# Design review: a minibinder for an Arachidicoccus OmpH family protein

The target is an OmpH family outer membrane protein from Arachidicoccus.

Target sequence: MKKVIFSLVAIIGLGIATNNVKAQSSLKIGVFDIDQMVSAMPEMKDVQVKMQSYQKDTLGGERDQLSTLLENQQNTYKADSAAKKSQAILDYDRNQLGTLYSKLVNWQQYVQQASQNKYGELTQGMYTKAAAAFKKVVAAQKITLVLKPDVIQYADDKQIVNLFIPVAKELGVNLNAEGNSPAEGK

Starting binder sequence: PEFFREFQEDNQRDFLDLLRIIFRFFREYSDDLRPDLEPFFEALRQAARSGDPEERRLVEEFEELLR

Co-folded model of the target and the binder:
Amino acid sequence: MKKVIFSLVAIIGLGIATNNVKAQSSLKIGVFDIDQMVSAMPEMKDVQVKMQSYQKDTLGGERDQLSTLLENQQNTYKADSAAKKSQAILDYDRNQLGTLYSKLVNWQQYVQQASQNKYGELTQGMYTKAAAAFKKVVAAQKITLVLKPDVIQYADDKQIVNLFIPVAKELGVNLNAEGNSPAEGK
Amino acid sequence: PEFFREFQEDNQRDFLDLLRIIFRFFREYSDDLRPDLEPFFEALRQAARSGDPEERRLVEEFEELLR
């Protein structure tokens, strides 16, 4: 009887000790950049092709139209001025030039904003997928805080977990086909 | 992504090309067109102070023509 009781106590003590050793730290820090992940997704090749076509065909077409309208209106004013047309005609011609020049002043801002809007439209589904994969990895690895790389001046490698590769694996991204990640800290 | 940098460079080149169209024409017609273009010139002066050095140089050359 005494040997059985001691054996029972030893088994209970080991079980309690091993369960207590499973205690997780209160803070587990990950490093991740979703923009970098989206840039590495294979769908980005299709986005890049569509962005290049948008730039060349849509925005380039609008630029070519603006350039043509501008030159035609300048030539109209030149011809009407040389022909000594009425002040009402010349005033109309100058107003049309002013409208076209105002479009030129706003051109760079318009194109930049149109490009950003188109990119956001084309990548919305990719950001949704990357965010879902990121949430799964954070939960699976019990990460409590995630920082972007650019806010970290220094961190010991043992203090942080780089989440790029785990999130890429969750997405099914083949990093060998795209070349290696810029972050070597696996 | 890196292709945005290429797009921004292409857009700046396109803008400079449009400016050259205006400046070439305005060189011949500046006295007739100056009142109608004053809001445009003010916007260009503001852009040049904060923009690309090549844009600033073109605007400065254009302003010398207006004196």

All structures and binding effects described here, however plausible, are computed rather than measured.

## L33F

The first candidate changes L33, which lies in the binder's first helix against target Y77 and R94. Following L33F, the target is predicted to be bound better than by the starting design. F33 keeps both neighbors and reaches target L97, so the larger ring probably fills this patch more fully. This candidate becomes the parent sequence.

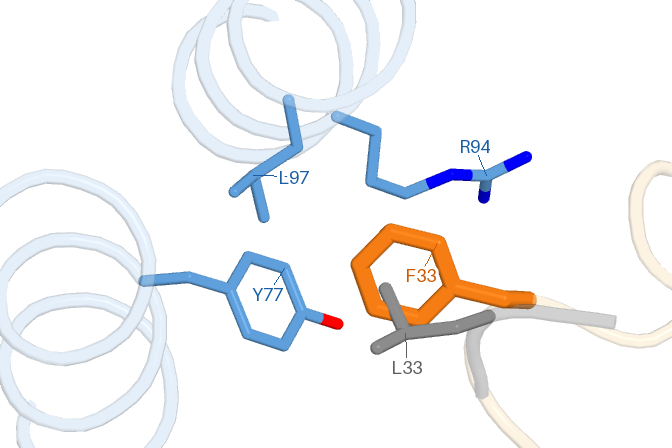
L33F with target Y77, R94 and L97; in close-ups the old side chain is gray, the new one orange and target residues blue. Dashes in these pictures mark polar contacts in a single prediction; the description keeps to bonds found in a majority of the models.

## Y29H

One turn earlier, binder Y29 rests on target Y77 and K78. Predicted engagement of the target by the Y29H variant wanes sharply, and the parent sequence stays. H29 touches the same residues, so local contacts do not explain the drop. Farther away, binder L18 loses target L66 and W107, and binder L19 loses L104.

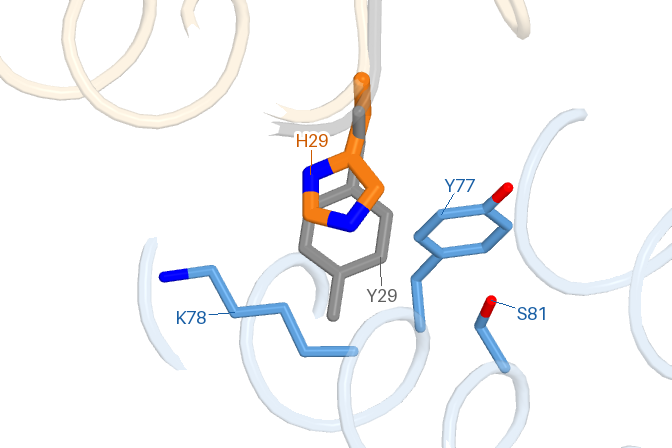
Y29H with target Y77, K78 and S81.

## I21F and F26Y

Binder I21 touches target S67 and E71 and makes a backbone hydrogen bond with Q74, while binder F26 leans on target Y101. In the model, I21F with F26Y renders the binder far less sticky toward the target, and both are dropped. The complex cannot be placed reliably. Extra bulk at 21 or a hydroxyl at 26 could be responsible.

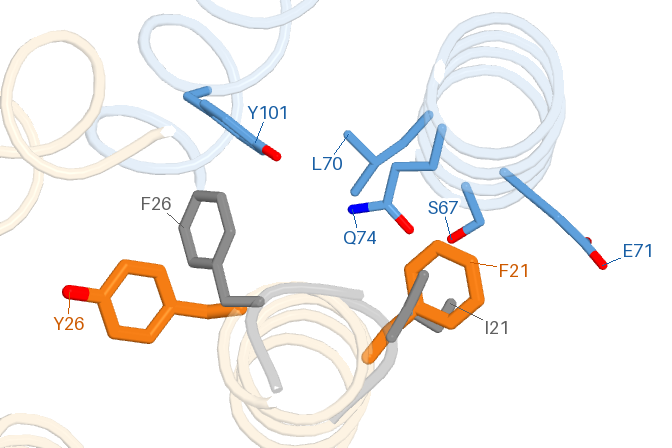
I21F and F26Y with target S67, L70, E71, Q74 and Y101.

## F40Y

Binder F40 sits against target Y101 and V105. Binding-wise, the F40Y variant is predicted to be impaired, and it is set aside. Y40 keeps Y101 but trades V105 for G98 and S102. The hydroxyl may draw the ring away from a useful hydrophobic contact.

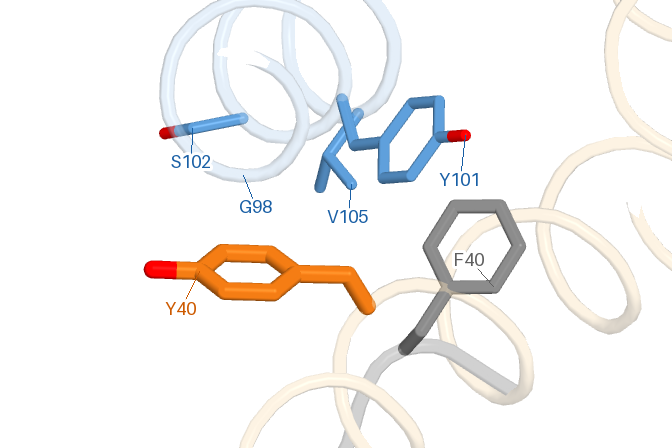
F40Y with target G98, Y101, S102 and V105.

## F33W

The parent's F33 contacts target Y77, R94 and L97. The modeled complex suggests that F33W loosens binding, so phenylalanine stays. W33 finds no consistent partner, and binder I21 loses its backbone hydrogen bond with target Q74. The site appears to have a size limit, with phenylalanine fitting better than either leucine or tryptophan.

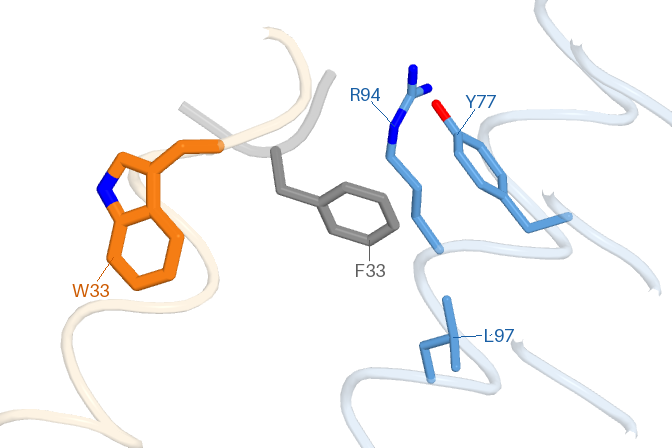
F33W with target Y77, R94 and L97.

## I21T

This candidate changes only binder I21, the neighbor of target S67, E71 and Q74. Following I21T, the target is expected to be bound worse than by the parent sequence, which is retained. T21 merely grazes target L70, E71 and Q74. Threonine is branched like isoleucine, but probably too short and polar to cover this surface.

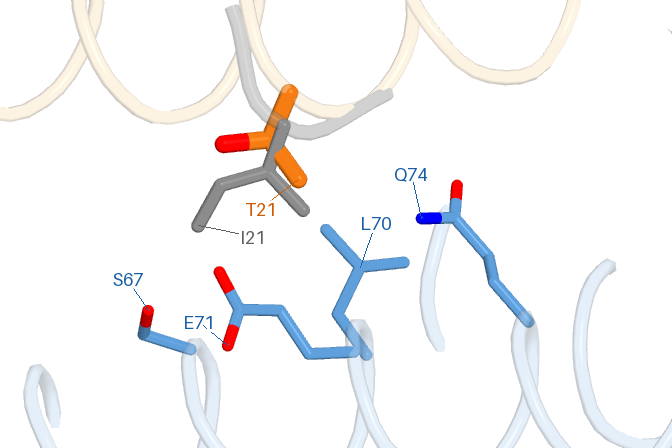
I21T with target S67, L70, E71 and Q74.

## F40I

Here binder F40, beside target Y101 and V105, becomes aliphatic. Computed engagement of the target by the F40I variant intensifies, making it the parent sequence. I40 keeps both partners and binder D36 gains contact with Y101, although binder N11 loses hydrogen bonds to target W107 and Q108. A compact hydrophobe may let this stretch settle against Y101 more easily than either ring does.

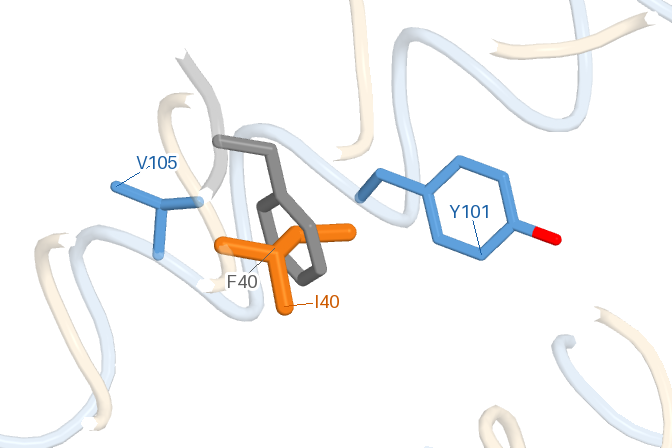
F40I with target Y101 and V105, the old binder superimposed on the new pose.

## P1F and L18W

Binder P1, in the N-terminal loop, touches target Y119, and binder L18 meets target S67 and L104. P1F with L18W is predicted to render the binder much less sticky, and neither is kept.

F1 has no stable contact. W18 reaches target R63, L66, L104 and W107 and hydrogen-bonds to S67, but the binder shifts: its F4, F7 and F15 lose target S115, Q52 and L104, respectively. The indole may wedge the helices apart, though its effect cannot be separated from that of P1F.

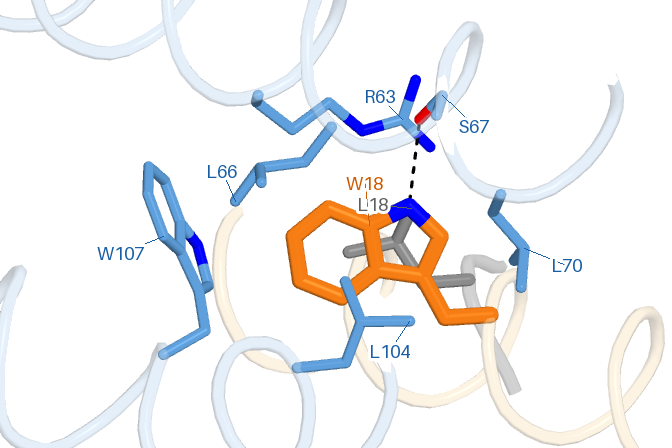
L18W with target R63, L66, S67, L70, L104 and W107.

## D14Y and L18I

Binder D14 lies against target R63, one turn from binder L18 with its S67 and L104 contacts. Binding-wise, the D14Y and L18I variant is heavily impaired in the prediction, so the parent sequence stands.

Y14 touches target R63 and W107 and hydrogen-bonds to the R63 backbone, while I18 keeps leucine's partners. However, binder F7 moves from target M51 and Q52 to L59 and V111, and binder F15 loses L104. Removing the charge beside R63 or changing the side-chain shapes could explain the loss.

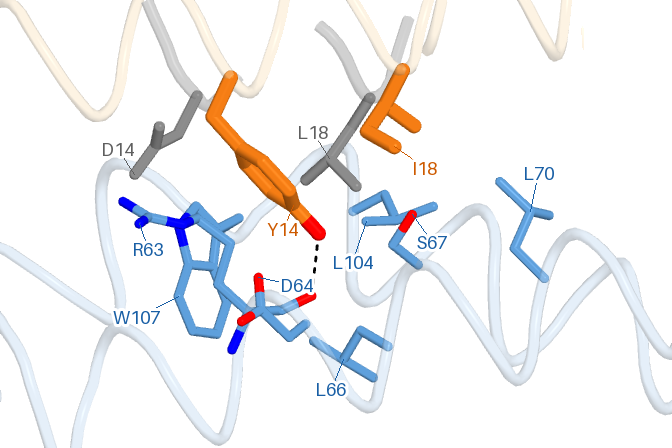
D14Y and L18I with target R63, D64, L66, S67, L70, L104 and W107.

## F15L and E28S

Binder F15 covers target L104 and Q108, whereas binder E28 only brushes target K78. The modeled complex suggests that F15L with E28S loosens binding, and the pair is discarded. L15 keeps the ring's partners and adds target W107, while S28 makes no lasting contact. The smaller surface at 15 or the missing charge near K78 may matter, but the contacts do not settle it.

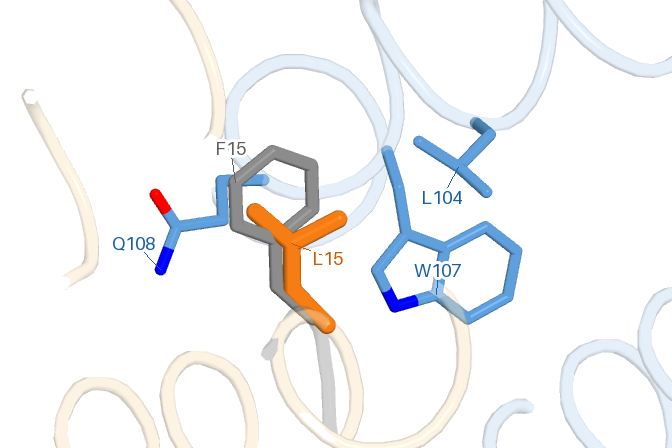
F15L with target L104, W107 and Q108.

## I22A and P39R

Binder I22 contacts target L70, Y101 and L104, and binder P39 touches target V105. Following I22A and P39R, the target is predicted to be bound better than by the parent sequence, and both are carried forward.

A22 only skims target Q74, Y101 and L104, while R39 hydrogen-bonds to target S102. Binder L18 regains target L66, and binder I21 regains S67 and its backbone bond with Q74. Alanine may allow a closer approach, and replacing proline may steady the helix, but neither substitution is tested alone.

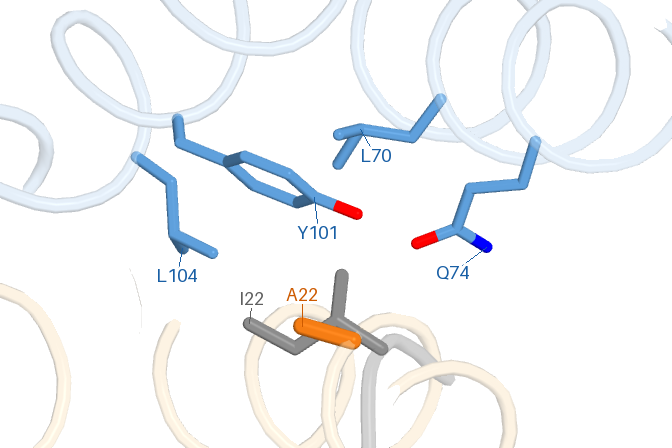
I22A with target L70, Q74, Y101 and L104.

## F3A and D14Q

Binder F3 lies across target Q48, M51 and Y119, and binder D14 now forms a salt bridge with target R63. Predicted engagement by the F3A and D14Q variant wanes, so neither is adopted.

A3 loses steady contact, binder F4 and F7 both lose target M51, and F4 also loses S115. Q14 still touches R63 but cannot form a salt bridge. A weakened aromatic cluster and a lost charge pair are both plausible causes.

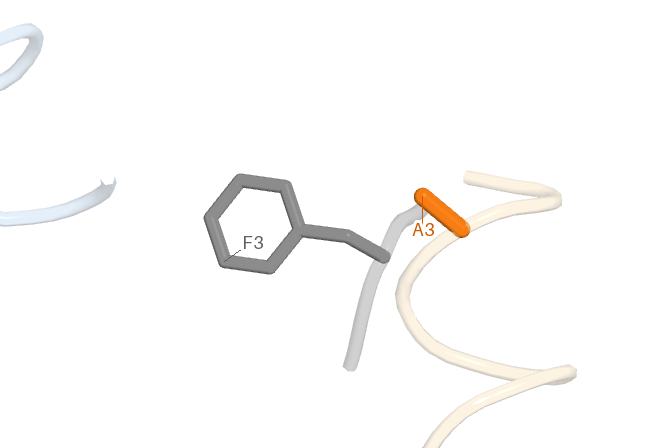
F3A with the old binder superimposed on the new pose and no target residue near enough to draw.

## Y29Q

Binder Y29 still rests on target Y77 and K78. In the model, Y29Q renders the binder about as sticky as before, and the parent sequence keeps its tyrosine. Q29 retains Y77 and gives up K78, which forms a salt bridge with binder E28 instead, possibly compensating. A ring seems dispensable here, though why histidine fares so much worse remains unclear.

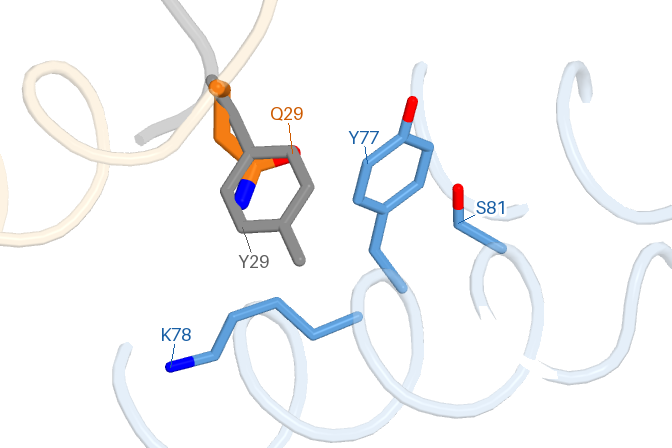
Y29Q with target Y77, K78 and S81.

## F26K

Binder F26 lies against target Y101. Binding-wise, the F26K variant is predicted to be severely impaired, and it is rejected. K26 holds no consistent target contact. A flexible, charged chain is probably a poor replacement for a nonpolar ring beside Y101. The earlier candidate containing F26Y agrees with that preference, although it also changes I21.

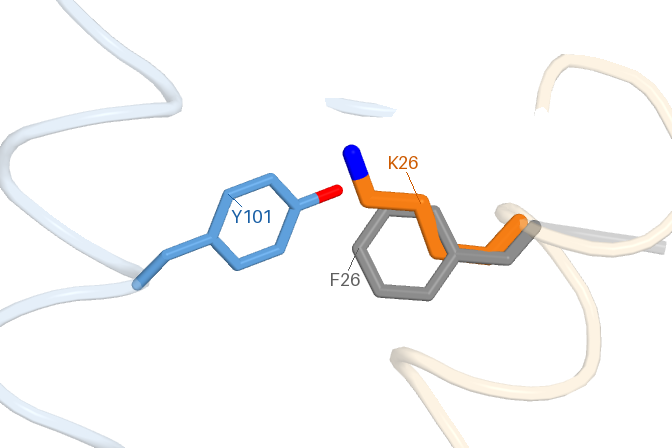
F26K with target Y101.

## N11Y

Binder N11 touches target Q108 and V111 and hydrogen-bonds to the Q108 backbone. The modeled complex suggests that N11Y leaves binding essentially unchanged, so asparagine stays. Y11 contacts target Q55, L59, V111 and S115 and hydrogen-bonds to S115, while binder Q8 gains a hydrogen bond to target Q112. These gains may simply offset leaving Q108.

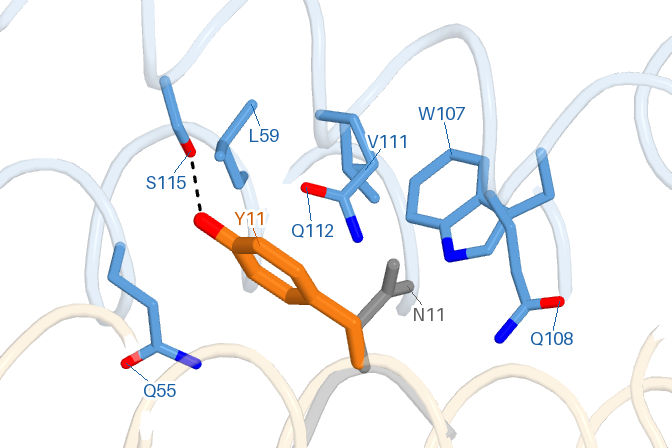
N11Y with target Q55, L59, W107, Q108, V111, Q112 and S115.

## The resulting design

The best design combines I22A, L33F, P39R and F40I. It is predicted to bind far better than the starting design, with a confidently modeled interface.

Final binder sequence: PEFFREFQEDNQRDFLDLLRIAFRFFREYSDDFRPDLERIFEALRQAARSGDPEERRLVEEFEELLR

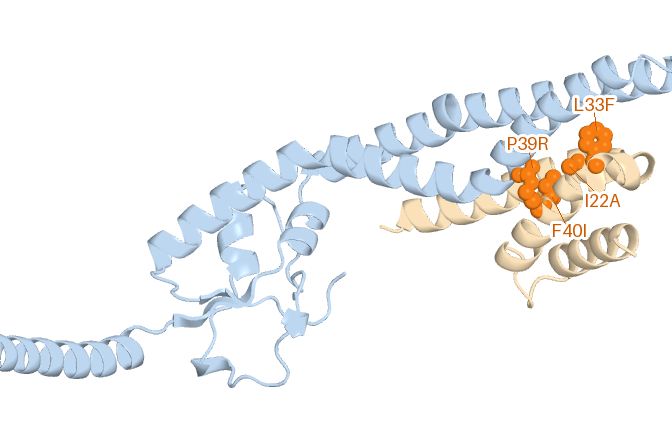
The whole final complex, with the target pale blue, the binder pale orange and side chains that differ from the start as orange spheres.

## What this target wants from a binder

The predictions favor a long, mostly hydrophobic binder face laid along the target's helices. At one end, binder F3, F4 and F7 gather around target M51. Next, binder D14 pairs with target R63, and binder F15 and L18 meet target L104. Changes at 3, 14, 15 and 18 all fare worse, but only in paired substitutions, so their individual importance is uncertain. Binder F25, never varied, lies against target Q74, Y77, K78 and L97.

Single substitutions give firmer guidance. They favor isoleucine over threonine at binder position 21, phenylalanine at 26 beside target Y101, phenylalanine at 33 against target Y77, R94 and L97, and a compact hydrophobe at 40. Alanine at 22 and arginine at 39 are favored as a pair. Position 11 tolerates asparagine or tyrosine, and position 29 tyrosine or glutamine.

The predictions argue against lysine at 26, histidine at 29, tryptophan at 33 and tyrosine at 40. They also discourage enlarging a side chain just to add local contacts when the rest of the helix loses its fit.